# Substitutions in a minibinder against an HMA domain-containing protein

The target is an HMA domain-containing protein from Pseudomonadota.

Target sequence: MPLTTDLCFTVPDMDCGGCVRSITEAIHHLDPAAKVEADLETKLVSIGGVADAKAYAKAIEDAGFTAEPKA

Starting binder sequence: SEEDEEEIRKSFEEAVEIYREVVEENGGSPEVKKELKSAFKEQFRFMSFLYAREGREDLVRLVKELIKRMDEVMP

Structure prediction before any mutation:
Amino acid sequence: MPLTTDLCFTVPDMDCGGCVRSITEAIHHLDPAAKVEADLETKLVSIGGVADAKAYAKAIEDAGFTAEPKA
Amino acid sequence: SEEDEEEIRKSFEEAVEIYREVVEENGGSPEVKKELKSAFKEQFRFMSFLYAREGREDLVRLVKELIKRMDEVMP
Repeated sequence: MPLTTDLCFTVPDMDCGGCVRSITEAIHHLDPAAKVEADLETKLVSIGGVADAKAYAKAIEDAGFTAEPKA
Repeated sequence: SEEDEEEIRKSFEEAVEIYREVVEENGGSPEVKKELKSAFKEQFRFMSFLYAREGREDLVRLVKELIKRMDEVMP
């Protein structure tokens, strides 16, 4: 498959380093090999992995955050 | 259950009480406000994660509601 696209979410309530760790752990619980990058200033979370956007959004939401897909 | 919800609400009330006391003891420091509120939010988010793993969507909803309420009661 030639298409490789990281999924990106805005997580407006991600306000600290502990939040990044929590979101990363939630995503890794769903997809242990996922590549997760988070930026506290932009509130962006980028995920490269094998699950779909709905599954990642649910994982973030279940961890107590708000996940908005970024187009 | 009613017992689980009561424990969560009690923990929230305790967190608010601690927040108010510590912030007052530190003269309303913006840094203390930010760090303490963040620590309580982190604690409750971890509870949400654990309840989600147990399939307790009712408790996940309650915990997320309380996290949002923290911005109101922990100014």

All structures and binding effects described here are computed predictions, not measurements.

## Design 1

Problem: What does K to H at position 41, in the binder's second helix, do?

Solution: It is predicted to be deleterious. K41 only grazes target D15, yet with histidine no reliable pose emerges. So marginal a contact does not explain the loss. The starting sequence remains the parent.

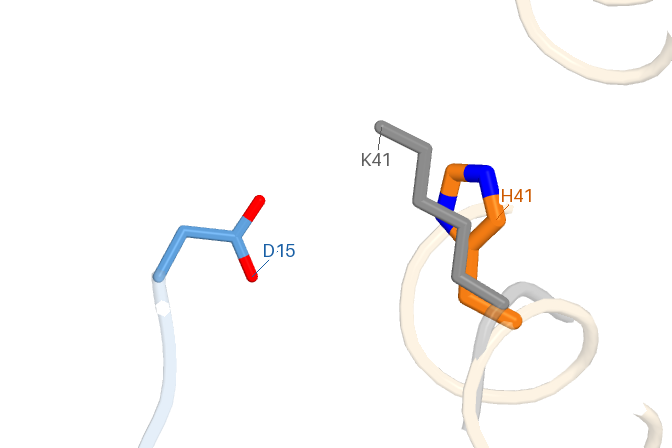
K to H at position 41 near target D15, with the old side chain gray, the new one orange and target residues blue. Each close-up shows one of several predicted models, with close polar atoms joined by dashes; a bond that most other predictions lack is treated as absent in the text.

## Design 2

Problem: How does E to Q at position 42, in the same helix, fare?

Solution: It is predicted to stabilize the complex greatly and becomes the parent. E42 forms a salt bridge with target R21. Q42 instead rests against target C16 and C19 and hydrogen-bonds to S22 and the G18 backbone. A neutral amide, able to both donate and accept hydrogen bonds, apparently suits this site enough to outweigh losing that bridge and the one between binder R45 and target D13.

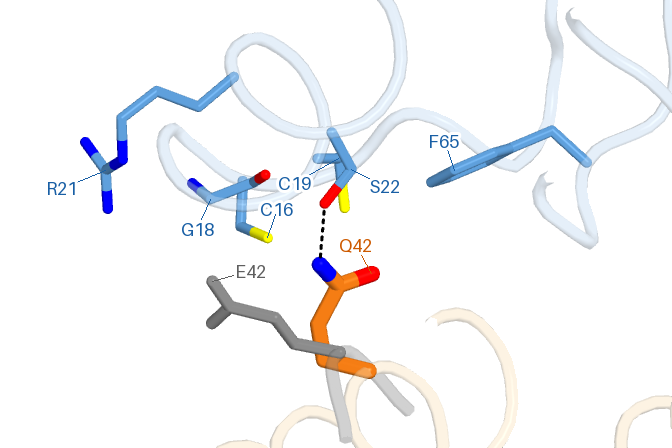
E to Q at position 42, with target C16, G18, C19, R21 and S22.

## Design 3

Problem: What follows from R to P at position 53, in helix 2?

Solution: The predicted effect is strongly deleterious. R53 lies against target H29, whereas the proline variant cannot be placed with confidence. Proline lacks a backbone amide hydrogen and probably disturbs the helix.

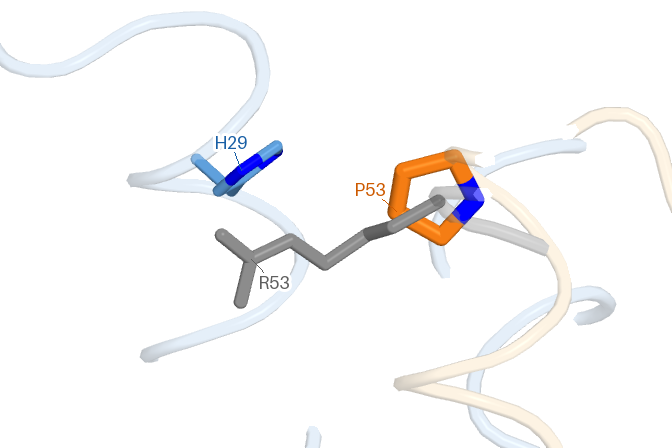
R to P at position 53, with target H29.

## Design 4

Problem: What does Q to D at position 42 do?

Solution: It is predicted to destabilize the complex severely. D42 only brushes target C16, G18 and C19, and the hydrogen bonds to G18 and S22 disappear. Aspartate is likely too short to replace glutamine, and it brings back a negative charge.

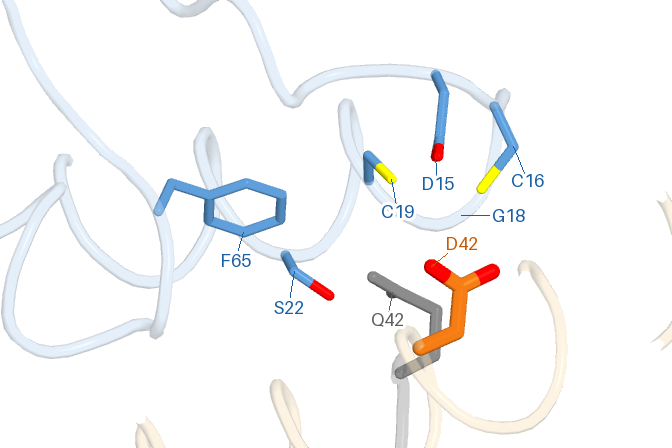
Q to D at position 42, with target C16, G18, C19 and S22.

## Design 5

Problem: How does Q to F at position 42 compare with the parent?

Solution: It is predicted to be highly deleterious. F42 makes only glancing contact with target G18 and S22, giving up glutamine's hydrogen bonds and its packing against the cysteines. The site seems poorly suited to a bulky, nonpolar ring.

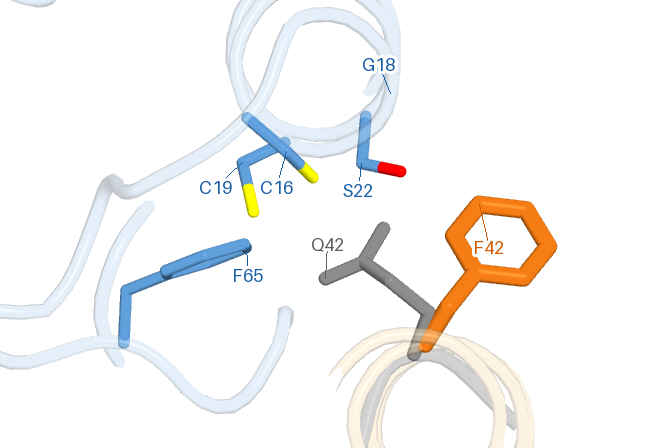
Q to F at position 42, with target C16, G18, C19 and S22.

## Design 6

Problem: What happens with E to K at position 57, in helix 3?

Solution: Strong destabilization of the complex is predicted. E57 pairs with target K58 while sitting near the like-charged D62, and the lysine variant has no dependable pose. Trading the salt bridge for repulsion from K58 may cost more than any attraction to D62 returns.

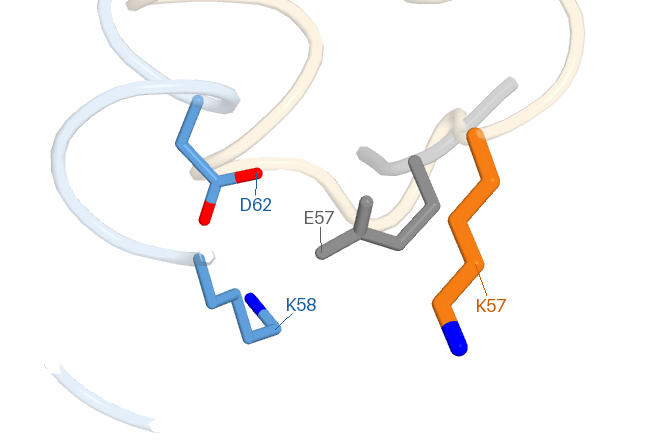
E to K at position 57, with target K58 and D62.

## Design 7

Problem: What is the effect of S to V at position 48, in helix 2?

Solution: It is predicted to be strongly deleterious. S48 hydrogen-bonds to the backbone of target D62, while valine, lacking a hydroxyl, leans on target G64. Binder Q42 also loses its packing with target C16, and binder F49 with target A26 and H29, suggesting that the branched side chain shifts the helix.

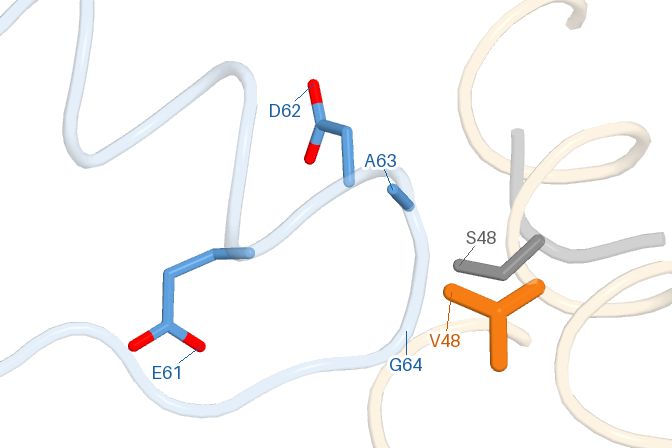
S to V at position 48, with target D62, A63 and G64.

## Design 8

Problem: How does K to H at position 64, in helix 3, fare?

Solution: The substitution is predicted to destabilize the complex greatly. K64 forms a salt bridge with target E61, hydrogen-bonds to the E61 and F65 backbones and touches G64. Histidine packs against these residues and keeps the E61 backbone bond, but loses the bridge and the F65 bond. The added packing apparently cannot replace a long, charged side chain.

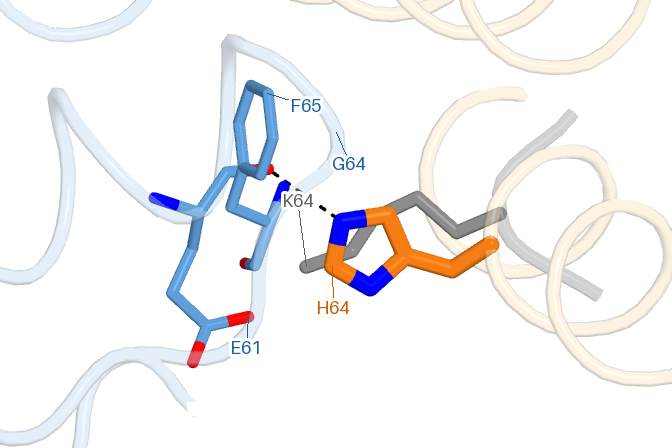
K to H at position 64, with target E61, G64 and F65.

## Design 9

Problem: What follows from R to L at position 53?

Solution: It is predicted to be beneficial, and this design becomes the parent. Both side chains lie against target H29, so the contacts alone do not explain the gain. Leucine favors helices, unlike proline, and may offer the ring a nonpolar surface with less flexibility than arginine.

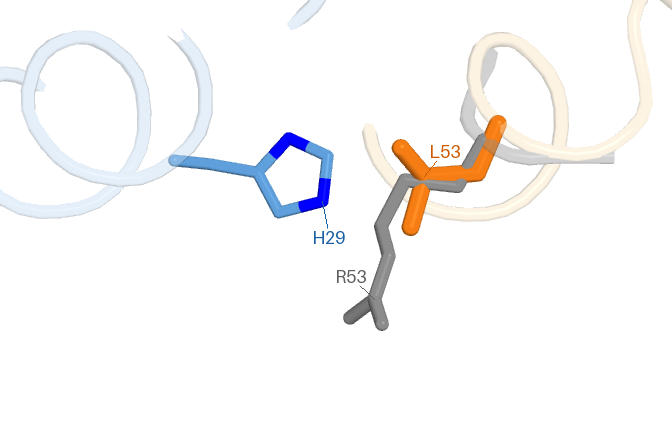
R to L at position 53, with target H29.

## Design 10

Problem: What does R to Y at position 45, in helix 2, do?

Solution: A large deleterious effect is predicted. R45 hydrogen-bonds to the backbone of target D13 and lies across G64 and F65. With tyrosine the pose is uncertain, perhaps because a rigid ring cannot combine that reach and packing.

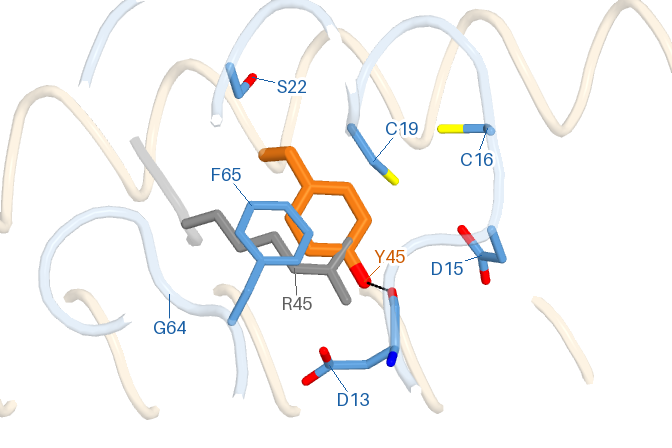
R to Y at position 45, with target D13, D15, G64 and F65.

## Design 11

Problem: What happens with Q to K at position 42?

Solution: It is predicted to destabilize the complex sharply. Glutamine's fit among target C16, G18, C19 and S22 gives way to an unreliable pose. Lysine is longer, is charged and cannot accept a side-chain hydrogen bond, any of which could matter here.

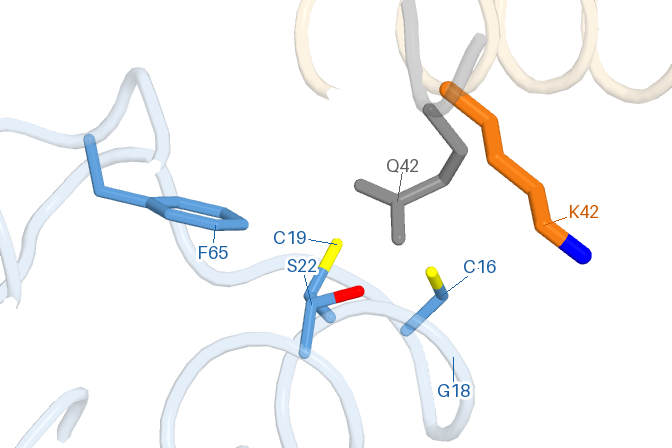
Q to K at position 42, with target C16, G18, C19 and S22.

## Design 12

Problem: How does S to E at position 48 compare with the parent?

Solution: It is predicted to be severely deleterious. Serine bonds to the backbone of target D62, whereas the glutamate variant has no trustworthy placement. Like valine, glutamate may be too large here, and it would bring negative charge near target E61 and D62.

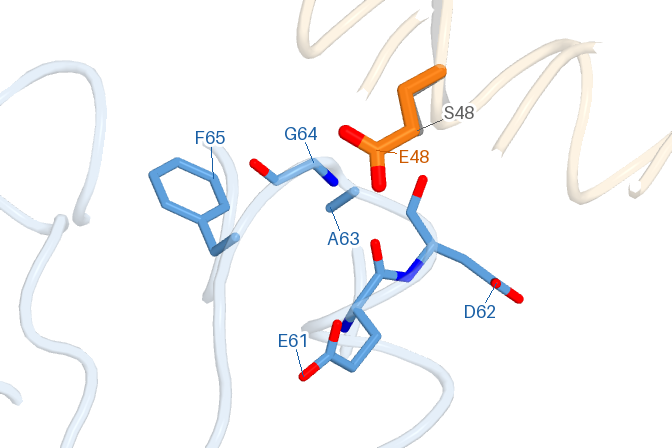
S to E at position 48, overlaid on the parent's pose, with target E61, D62 and G64.

## Design 13

Problem: What is the effect of S to V at position 38, in helix 2?

Solution: It is predicted to stabilize the complex and is carried forward in the new parent. S38 scarcely reaches target C16, while valine packs against it, and binder R45 gains a salt bridge with target D15. A small hydrophobic side chain plausibly suits the fairly nonpolar cysteine.

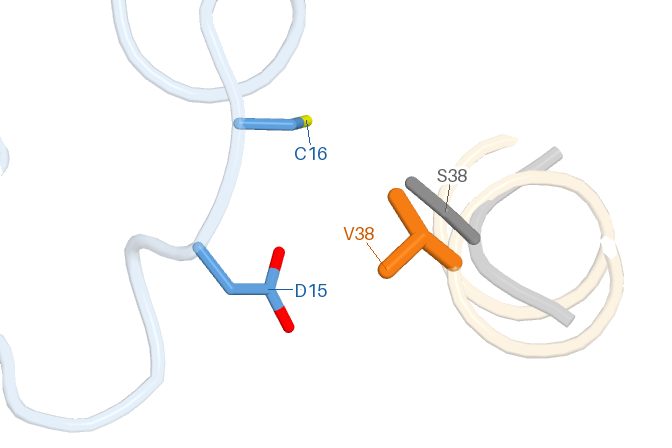
S to V at position 38, with target D15 and C16.

## Design 14

Problem: How does V to H at position 38 fare?

Solution: The predicted effect is strongly deleterious. H38 still contacts target C16 and adds a hydrogen bond to D15. However, binder R45 loses its bridge to D15, and binder Q42 its packing with C16. The larger ring may compete with its neighbors for these partners.

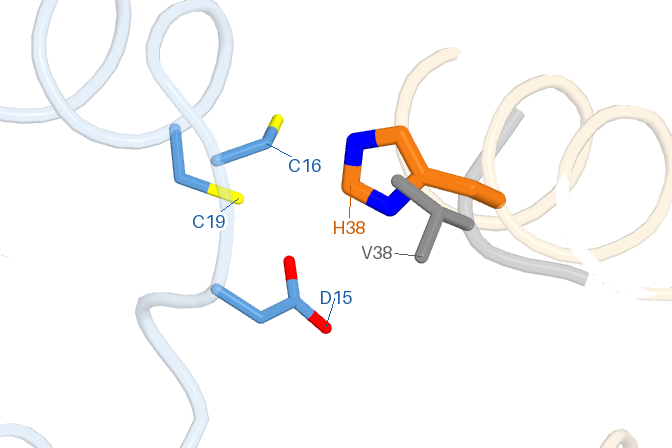
V to H at position 38, with target D15, C16 and C19.

## Design 15

Problem: What follows from F to Y at position 49, in helix 2?

Solution: It is predicted to be about neutral, so the parent keeps F49. Both residues rest on target A26 and share a backbone-to-backbone hydrogen bond with target D62. Tyrosine exchanges packing with target H29 for A63, seemingly an even trade.

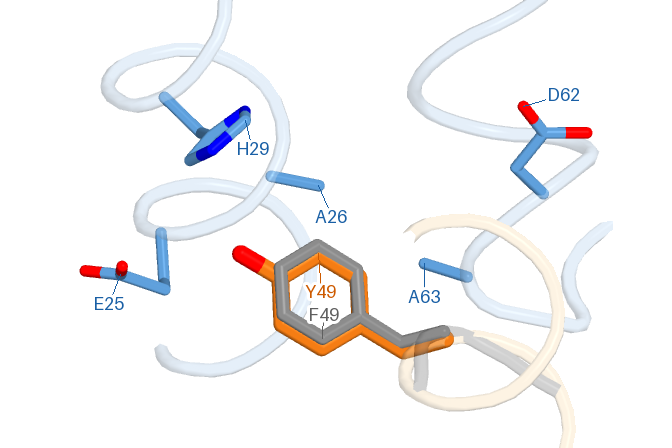
F to Y at position 49, with target A26, H29, D62 and A63.

## Design 16

Problem: What does R to E at position 45 do?

Solution: It is predicted to destabilize the complex greatly. R45 engages target D15, G64, F65 and the D13 backbone, while the glutamate variant yields no convincing pose. Reversing the charge probably turns attraction to this acidic loop into repulsion.

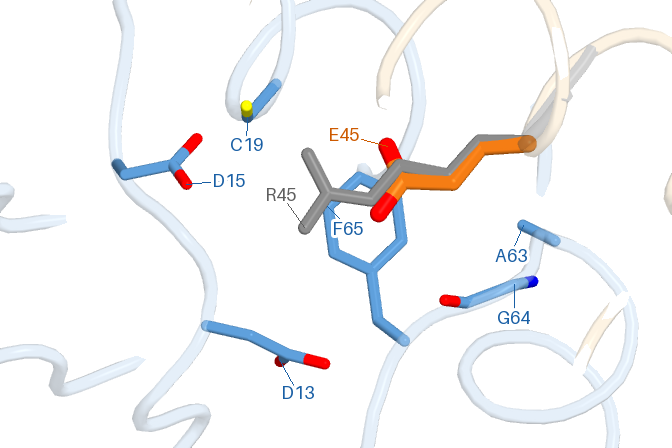
R to E at position 45, overlaid on the parent's pose, with target D13, D15, G64 and F65.

## Design 17

Problem: What happens with R to H at position 45?

Solution: It is predicted to be highly deleterious. H45 stays against target G64 and F65 and bonds to the A63 backbone, but loses the links to D13 and D15. Binder K41 picks up a salt bridge with D15, and binder S48 gains packing with A63. Binder Q42, however, loses its packing with target C16 and C19 and now rests on G18 without the hydrogen bond. Histidine seems too short and too weakly charged to stand in for arginine.

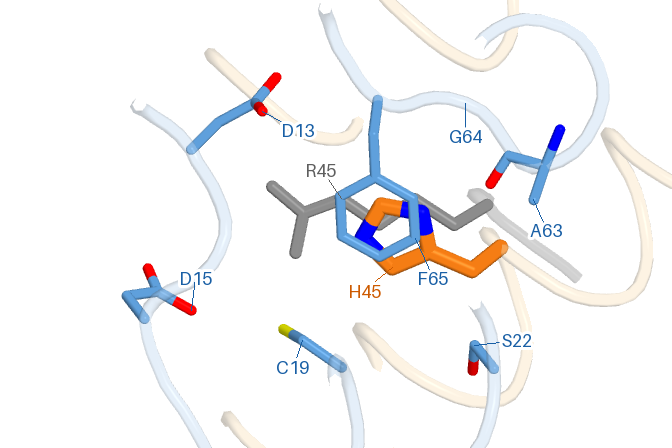
R to H at position 45, with target D13, D15, A63, G64 and F65.

## What does this target want from a binder?

The best design is design 13, which combines E to Q at position 42, R to L at position 53 and S to V at position 38. It is predicted to form a far more stable complex than the starting binder, with a confidently modelled interface.

Final binder sequence: SEEDEEEIRKSFEEAVEIYREVVEENGGSPEVKKELKVAFKQQFRFMSFLYALEGREDLVRLVKELIKRMDEVMP

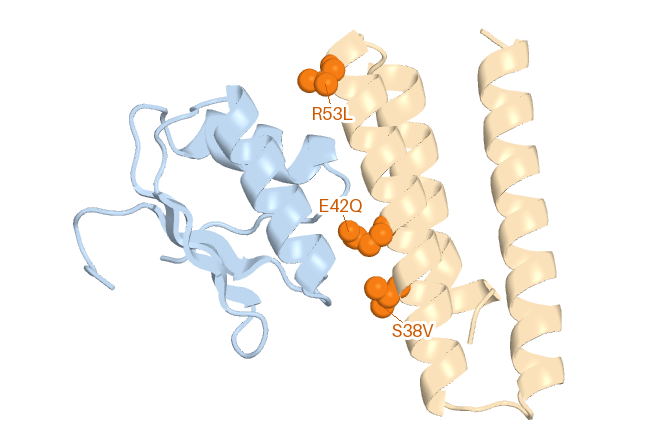
The final complex, with the target pale blue, the binder pale orange and side chains that differ from the start as orange spheres.

The predictions favor an interface carried mainly by binder helix 2. At position 42 they prefer glutamine, whose neutral side chain meets target C16, G18, C19 and S22. Position 38 suits a compact hydrophobic residue against target C16, and position 45 an arginine that reaches target D13 and D15 while covering G64 and F65. Further along, they favor a small serine at 48 for the target D62 backbone, either F or Y at 49 against target A26, and leucine at 53 against target H29. On helix 3, binder E57 and K64 supply charges complementary to target K58 and E61.

The predictions disfavor charged or aromatic residues at 42, larger side chains at 48, charge reversal at 45 or 57, tyrosine at 45, proline at 53, and histidine at 38, 41, 45 or 64. They also caution against gaining a new contact at the expense of those made by neighboring binder residues.